# A nanobody against a ThiS family protein

The surface covered by the nanobody spanned several strands of the target, the neighbouring loops and the C-terminal tail. The target was a ThiS family protein from unclassified Chloroflexota, possibly a single domain of it.

Target sequence: MNVLVEFAGISRVLTGVRDLPFSLEPGTSYRDLIRQLGTRFPALVGQVITPDGDALIPENKIALNGRRMIQESEMDTFPCEGDRLVLMSILAGG

Starting nanobody: QVQLVESGGGSVQAGGSLRLSCAASGSTFSILAAGWFRQAPGKEREGVAALFPNFGETYYANSVKGRFTVSLDNAKNTVYLQMNSLKPEDTALYYCAAFVRLLDSDDPGEEYYYWGQGTQVTVSA

Residues are numbered sequentially along each chain, without an antibody numbering scheme, and every replacement was made in the nanobody. All structures and outcomes were computed, and none was measured.

## 1. G35S/G109L

Gly35 in CDR1 only grazed the target's Ile90 and Leu91, as Gly109 in CDR3 did its Arg18. The G35S/G109L mutant was flagged as probably far looser than the starting design, which was kept. No reliable binding mode emerged. Either glycine may have provided necessary room or flexibility.

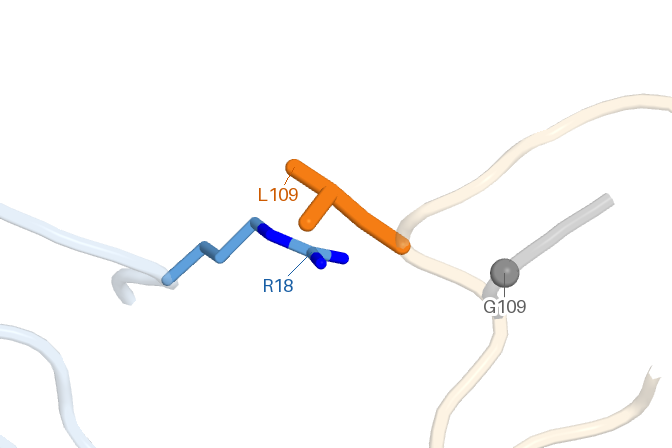
G109L overlaid on the earlier pose near Arg18, with the old side chain gray, the new one orange and target residues blue. The close-ups each come from a single predicted structure, whose polar contacts are dashed; the discussion ignores those that don't recur across predictions.

## 2. Y59F/A97L

Tyr59 in CDR2 lay against the target's Pro58 and Glu59, and Ala97 in CDR3 against its Ile90. The predicted verdict on Y59F/A97L was strongly detrimental. The complex could not be modelled with confidence, so the lost hydroxyl and the added bulk remained equally suspect.

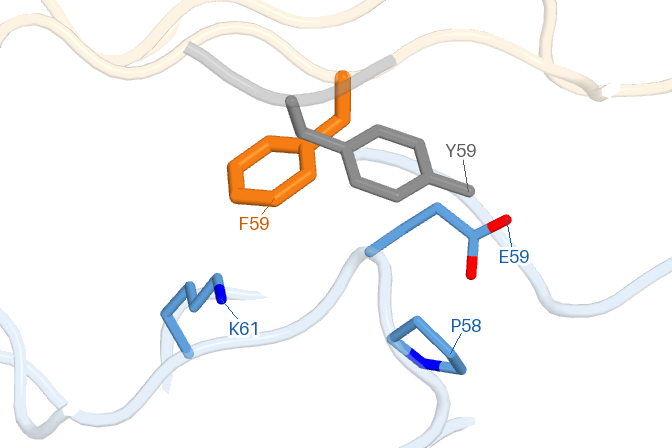
Y59F beside the target's Pro58, Glu59 and Lys61.

## 3. F52Y

Phe52 in CDR2 rested on the target's Lys61, Met69 and Met88. With F52Y, predicted affinity rose, and the mutant became the best design so far. Tyrosine kept this packing, reached Ile90 and hydrogen-bonded to the backbone of the target's Glu59. Its hydroxyl apparently found a polar partner without displacing the ring.

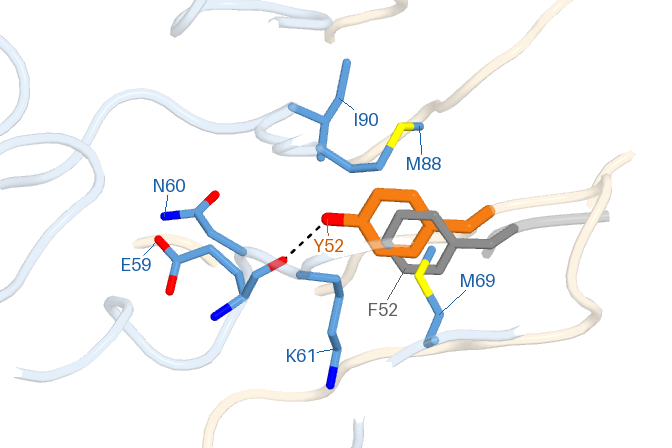
F52Y among the target's Glu59, Lys61, Met69, Met88 and Ile90.

## 4. Y52W/F99L

Y52W/F99L replaced that tyrosine along with Phe99 in CDR3, which covered the target's Ala8 and Gly9. The mutant was flagged as probably tighter than the best design so far, and both replacements were carried forward.

Trp52 packed on Lys61 and Met69 without the hydrogen bond, while Leu99 met Ala8 and Ile90. Ala97 left Ile90, but the nanobody's Arg45 reached Ala92, and its Asp107 and Glu110 formed salt bridges with Arg18 and Arg12, respectively. The nanobody seemed to have reseated itself, though neither replacement could be credited alone.

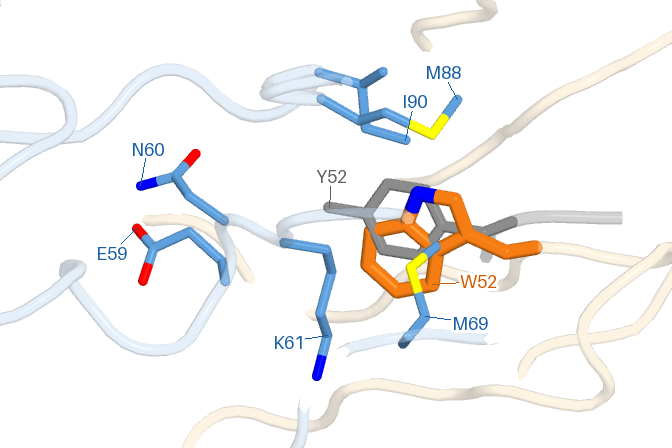
Y52W near the target's Glu59, Lys61, Met69, Met88 and Ile90.

## 5. E110D

Glu110 in CDR3 paired with the target's Arg12 and Arg18. E110D was predicted to be beneficial and was retained. Aspartate preserved the salt bridges and also packed against Arg18, perhaps because its shorter side chain held the loop closer.

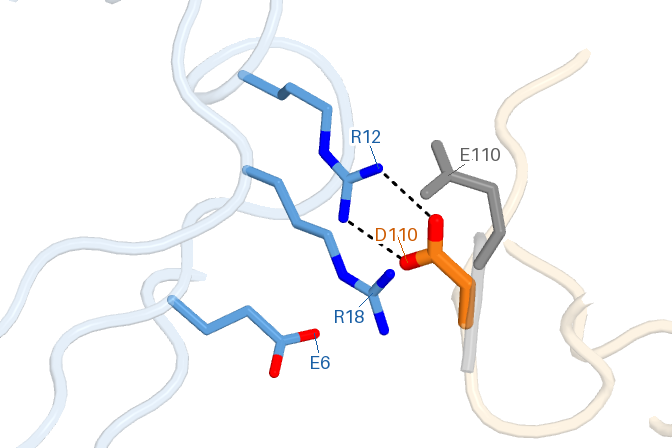
E110D with the target's Glu6, Arg12 and Arg18.

## 6. W52H/Y113K

Trp52 lay on the target's Lys61 and Met69. Tyr113 in CDR3 covered Gly9, Ile10 and Ile90 and hydrogen-bonded to the Ile90 backbone. With W52H/Y113K, predicted affinity fell steeply, and no dependable pose remained. Large aromatic surfaces had been lost at separate sites, and either loss could have been responsible.

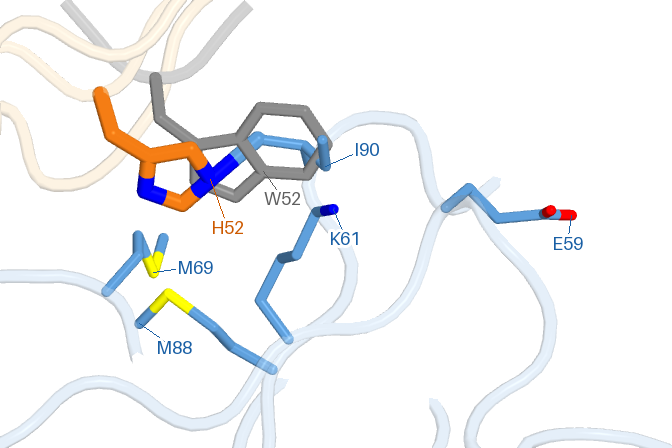
W52H near the target's Lys61, Met69 and Met88.

## 7. L99Y

Leu99 sat against the target's Ala8 and Ile90. L99Y was flagged as probably much looser than the best design so far. Tyrosine packed on Ala8 and Gly9 and hydrogen-bonded to Arg12, but left Ile90. The nanobody's Asp110 also lost Arg12 and Arg18. The ring may have pushed CDR3 into a poorer arrangement that fresh contacts elsewhere could not offset.

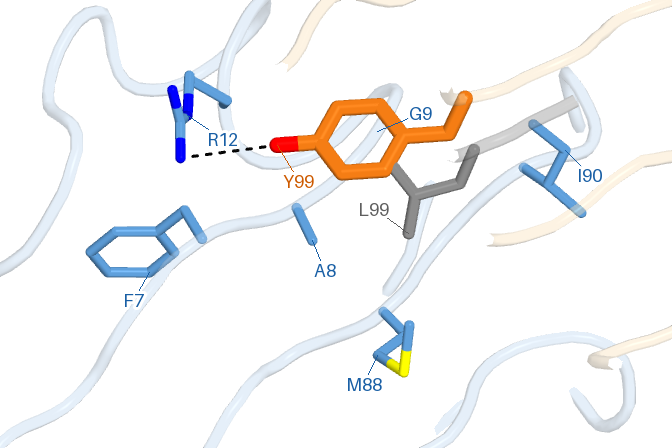
L99Y among the target's Ala8, Gly9, Arg12 and Ile90.

## 8. Y113H

Y113H changed only the tyrosine that covered the target's Gly9 and Ile10 and hydrogen-bonded to Ile90. The computed verdict was severely detrimental. The nanobody could not be placed reliably, which suggested that a smaller, more polar ring could neither cover this nonpolar patch nor reach the backbone.

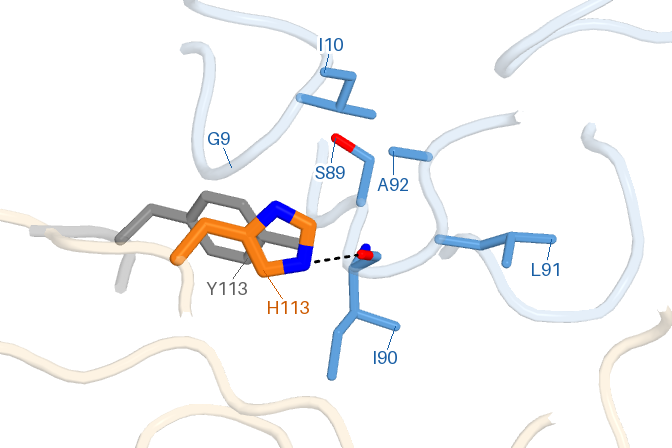
Y113H beside the target's Gly9, Ile10 and Ile90.

## 9. Y59N

Tyr59 now touched the target's Leu91 as well as Pro58 and Glu59. With Y59N, predicted affinity dropped sharply. No convincing complex emerged, plausibly because a short amide could not replace a broad ring against proline and leucine.

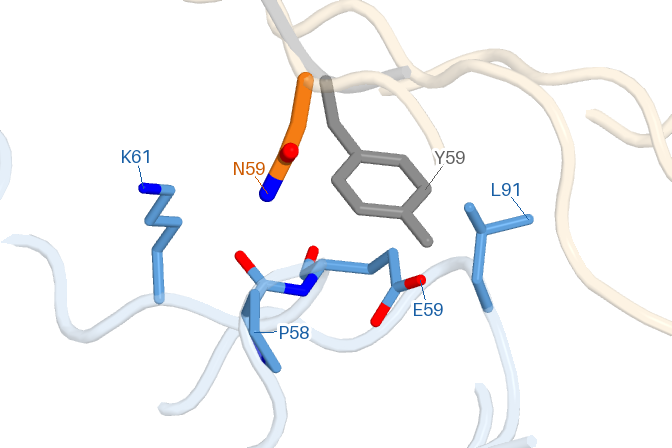
Y59N near the target's Pro58, Glu59 and Leu91.

## 10. G109D/E111K

Gly109 had no stable contact. Glu111, also in CDR3, paired with the target's Arg12 but lay near the like charge of its Glu6. G109D/E111K was flagged as probably tighter and became the best design so far.

Asp109 merely brushed Arg18. Lys111 formed a salt bridge with Glu6 and packed on Glu6, Ala8 and Val86, although it approached the positive Arg84. Turning repulsion into attraction was a plausible explanation, but the replacements were not tested separately.

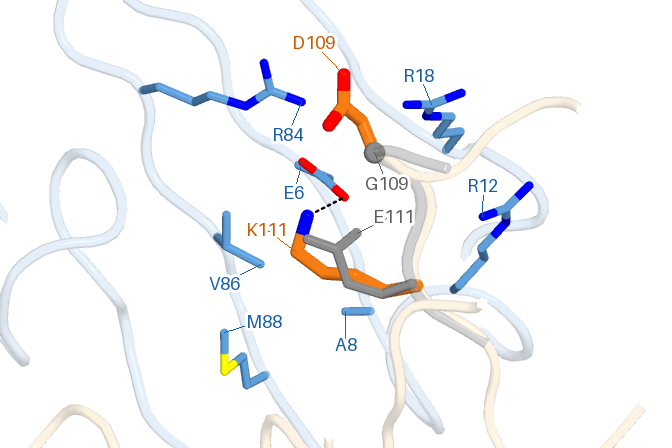
G109D/E111K with the target's Glu6, Ala8, Arg12, Arg18, Arg84 and Val86.

## 11. K111G

K111G removed the side chain that paired with the target's Glu6 and lay along Ala8 and Val86. The predicted effect was detrimental, so lysine stayed. Glycine made only glancing contact with Arg12, and the nanobody's Glu44 reached Gly94. Lysine thus appeared to contribute charge pairing and packing, beyond simply displacing an acid.

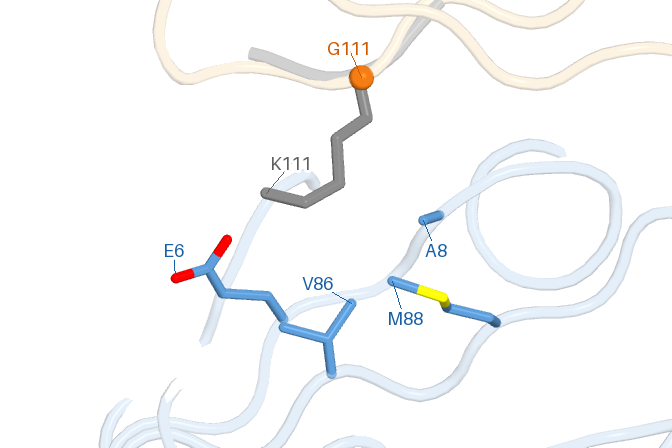
K111G beside the target's Glu6, Ala8 and Val86.

## 12. W52F/L99F

Trp52 rested on the target's Lys61 and Met69, and Leu99 on Ala8, Met88 and Ile90. With W52F/L99F, predicted affinity fell greatly, and no trustworthy pose was found. Both phenylalanines had been present at the start, so their suitability seemed to depend on the rest of CDR3.

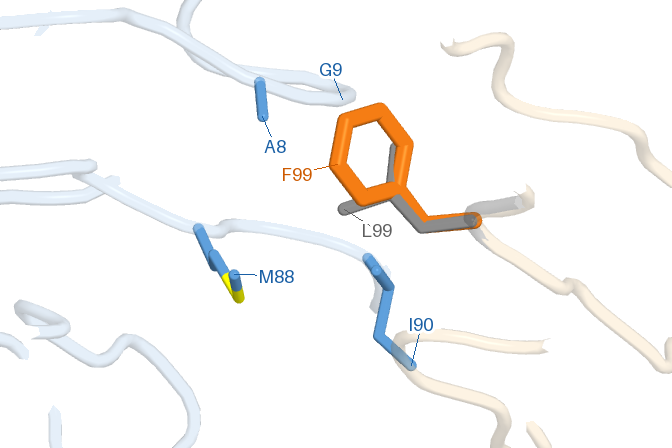
L99F overlaid on the earlier pose near the target's Ala8, Gly9, Met88 and Ile90.

## 13. W52D/D110Y

Trp52 packed on the target's Lys61 and Met69, while Asp110 bridged Arg12 and Arg18, close to Glu6. W52D/D110Y was flagged as probably far looser than the best design so far. The binding mode was unresolved. A carboxylate against methionine or a bulky ring among the arginines might each have been costly.

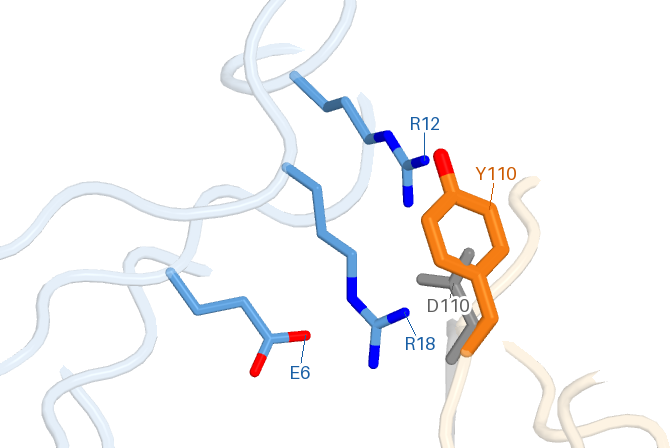
D110Y overlaid on the earlier pose near the target's Glu6, Arg12 and Arg18.

## 14. L99F

L99F alone replaced the leucine touching the target's Ala8, Met88 and Ile90. The predicted verdict was strongly detrimental. Like tyrosine, phenylalanine lay on Ala8 and Gly9 and missed Ile90.

Some packing was gained elsewhere, but the framework residues Arg45 and Gly47 lost the target's Ala92, and the nanobody's Glu57 lost its salt bridge to Lys61. A ring here probably shifted the whole nanobody.

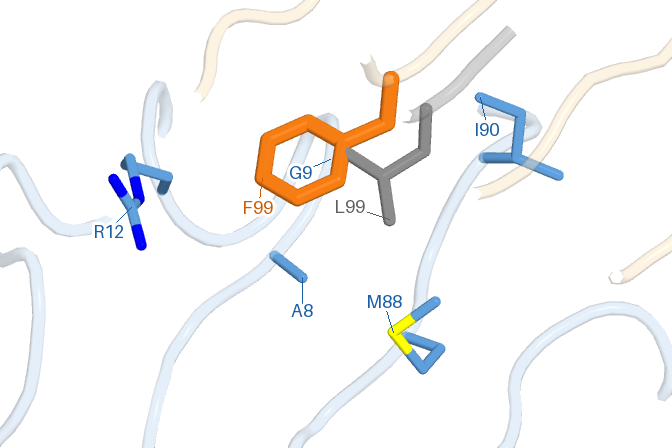
L99F among the target's Ala8, Gly9, Met88 and Ile90.

## 15. W52Q/L99H

W52Q/L99H put polar side chains where Trp52 met the target's Lys61 and Met69 and where Leu99 met Ala8, Met88 and Ile90. Predicted affinity fell a long way. No credible pose was obtained. Lost hydrophobic packing was a likely cause, though it could not be assigned to either site.

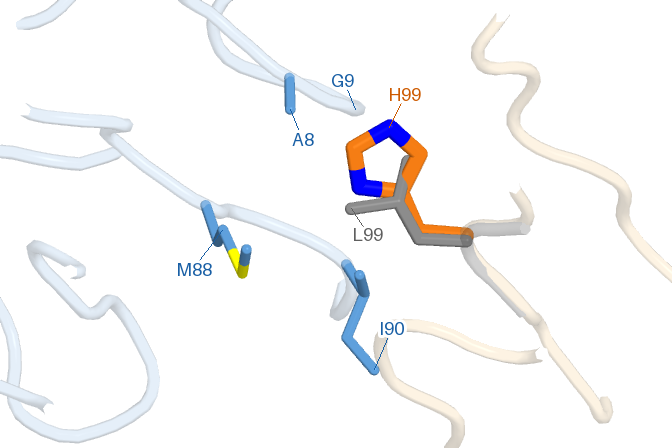
L99H overlaid on the earlier pose near the target's Ala8, Met88 and Ile90.

## 16. Y59G

Y59G removed the ring lying on the target's Pro58, Glu59 and Leu91. The mutant was flagged as probably much looser than the best design so far. Glycine made no lasting contact. The nanobody's Ala50 lost Leu91 and the framework released Ala92, while Phe37 and Trp52 gained packing. Tyrosine may therefore have helped hold the target's tail in place.

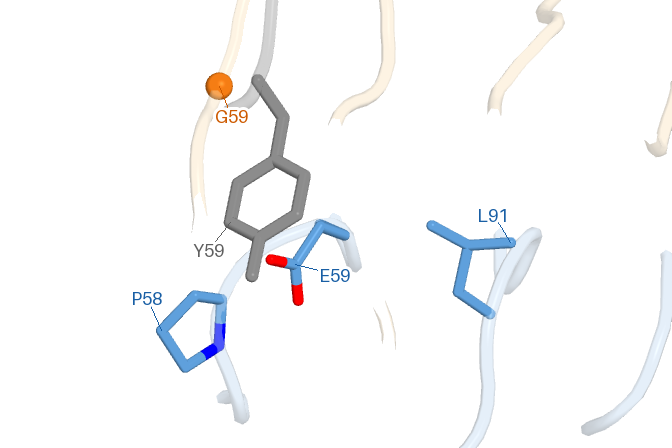
Y59G near the target's Pro58, Glu59 and Leu91.

## 17. F55Y/D110Q

Phe55 in CDR2 covered the target's Ala63, Gly66 through Met69, and Met88, while Asp110 paired with Arg12 and Arg18. F55Y/D110Q was predicted to be inconsequential and was not adopted.

Tyr55 kept the same packing, and Gln110 exchanged the salt bridges for a hydrogen bond to Arg18. Relief of repulsion from Glu6 may have compensated, or the replacements may have offset each other.

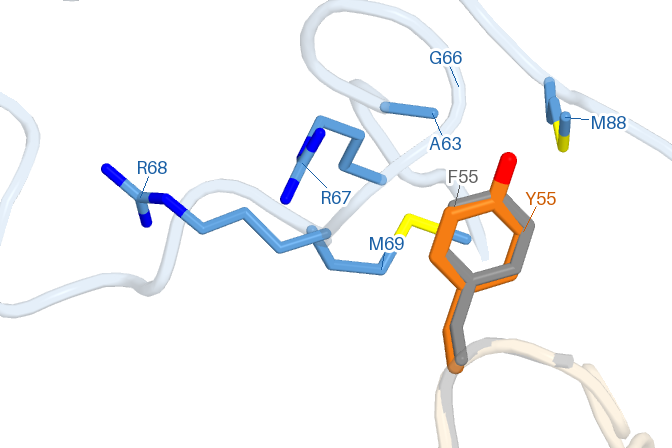
F55Y against the target's Ala63, Gly66, Arg67, Arg68, Met69 and Met88.

## What the predictions favored

The best design overall came from mutant 10 and differed from the start by F52W/F99L/G109D/E110D/E111K. Its interface was modelled with confidence, and it was predicted to bind far better than the starting nanobody.

Final nanobody: QVQLVESGGGSVQAGGSLRLSCAASGSTFSILAAGWFRQAPGKEREGVAALWPNFGETYYANSVKGRFTVSLDNAKNTVYLQMNSLKPEDTALYYCAALVRLLDSDDPDDKYYYWGQGTQVTVSA

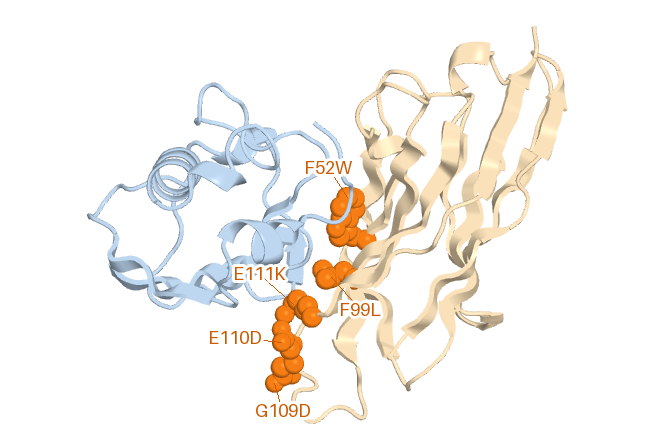
The final complex, with the target pale blue, the nanobody pale orange and the changed side chains as orange spheres.

In CDR2, the predictions favored a large aromatic at position 52 against the target's Lys61 and Met69, an aromatic at 55 over Ala63 and Gly66 through Met69, and tyrosine at 59 against Pro58, Glu59 and Leu91. The final model also had the framework holding the target's tail at Ala92.

In CDR3, they favored leucine at 99 against Ala8, Met88 and Ile90, tyrosine at 113 over Gly9, Ile10 and Ile90, and lysine at 111 beside Glu6. Aspartate was preferred to glutamate at 110, facing Arg12 and Arg18, although glutamine was tolerated alongside F55Y.

The replacements to avoid, as predicted, were small side chains at 59, histidine at 113, glycine at 111 and aromatic rings at 99 once the interface had been remodelled. Smaller or polar residues at 52 also fared poorly, but only ever in combination with another replacement.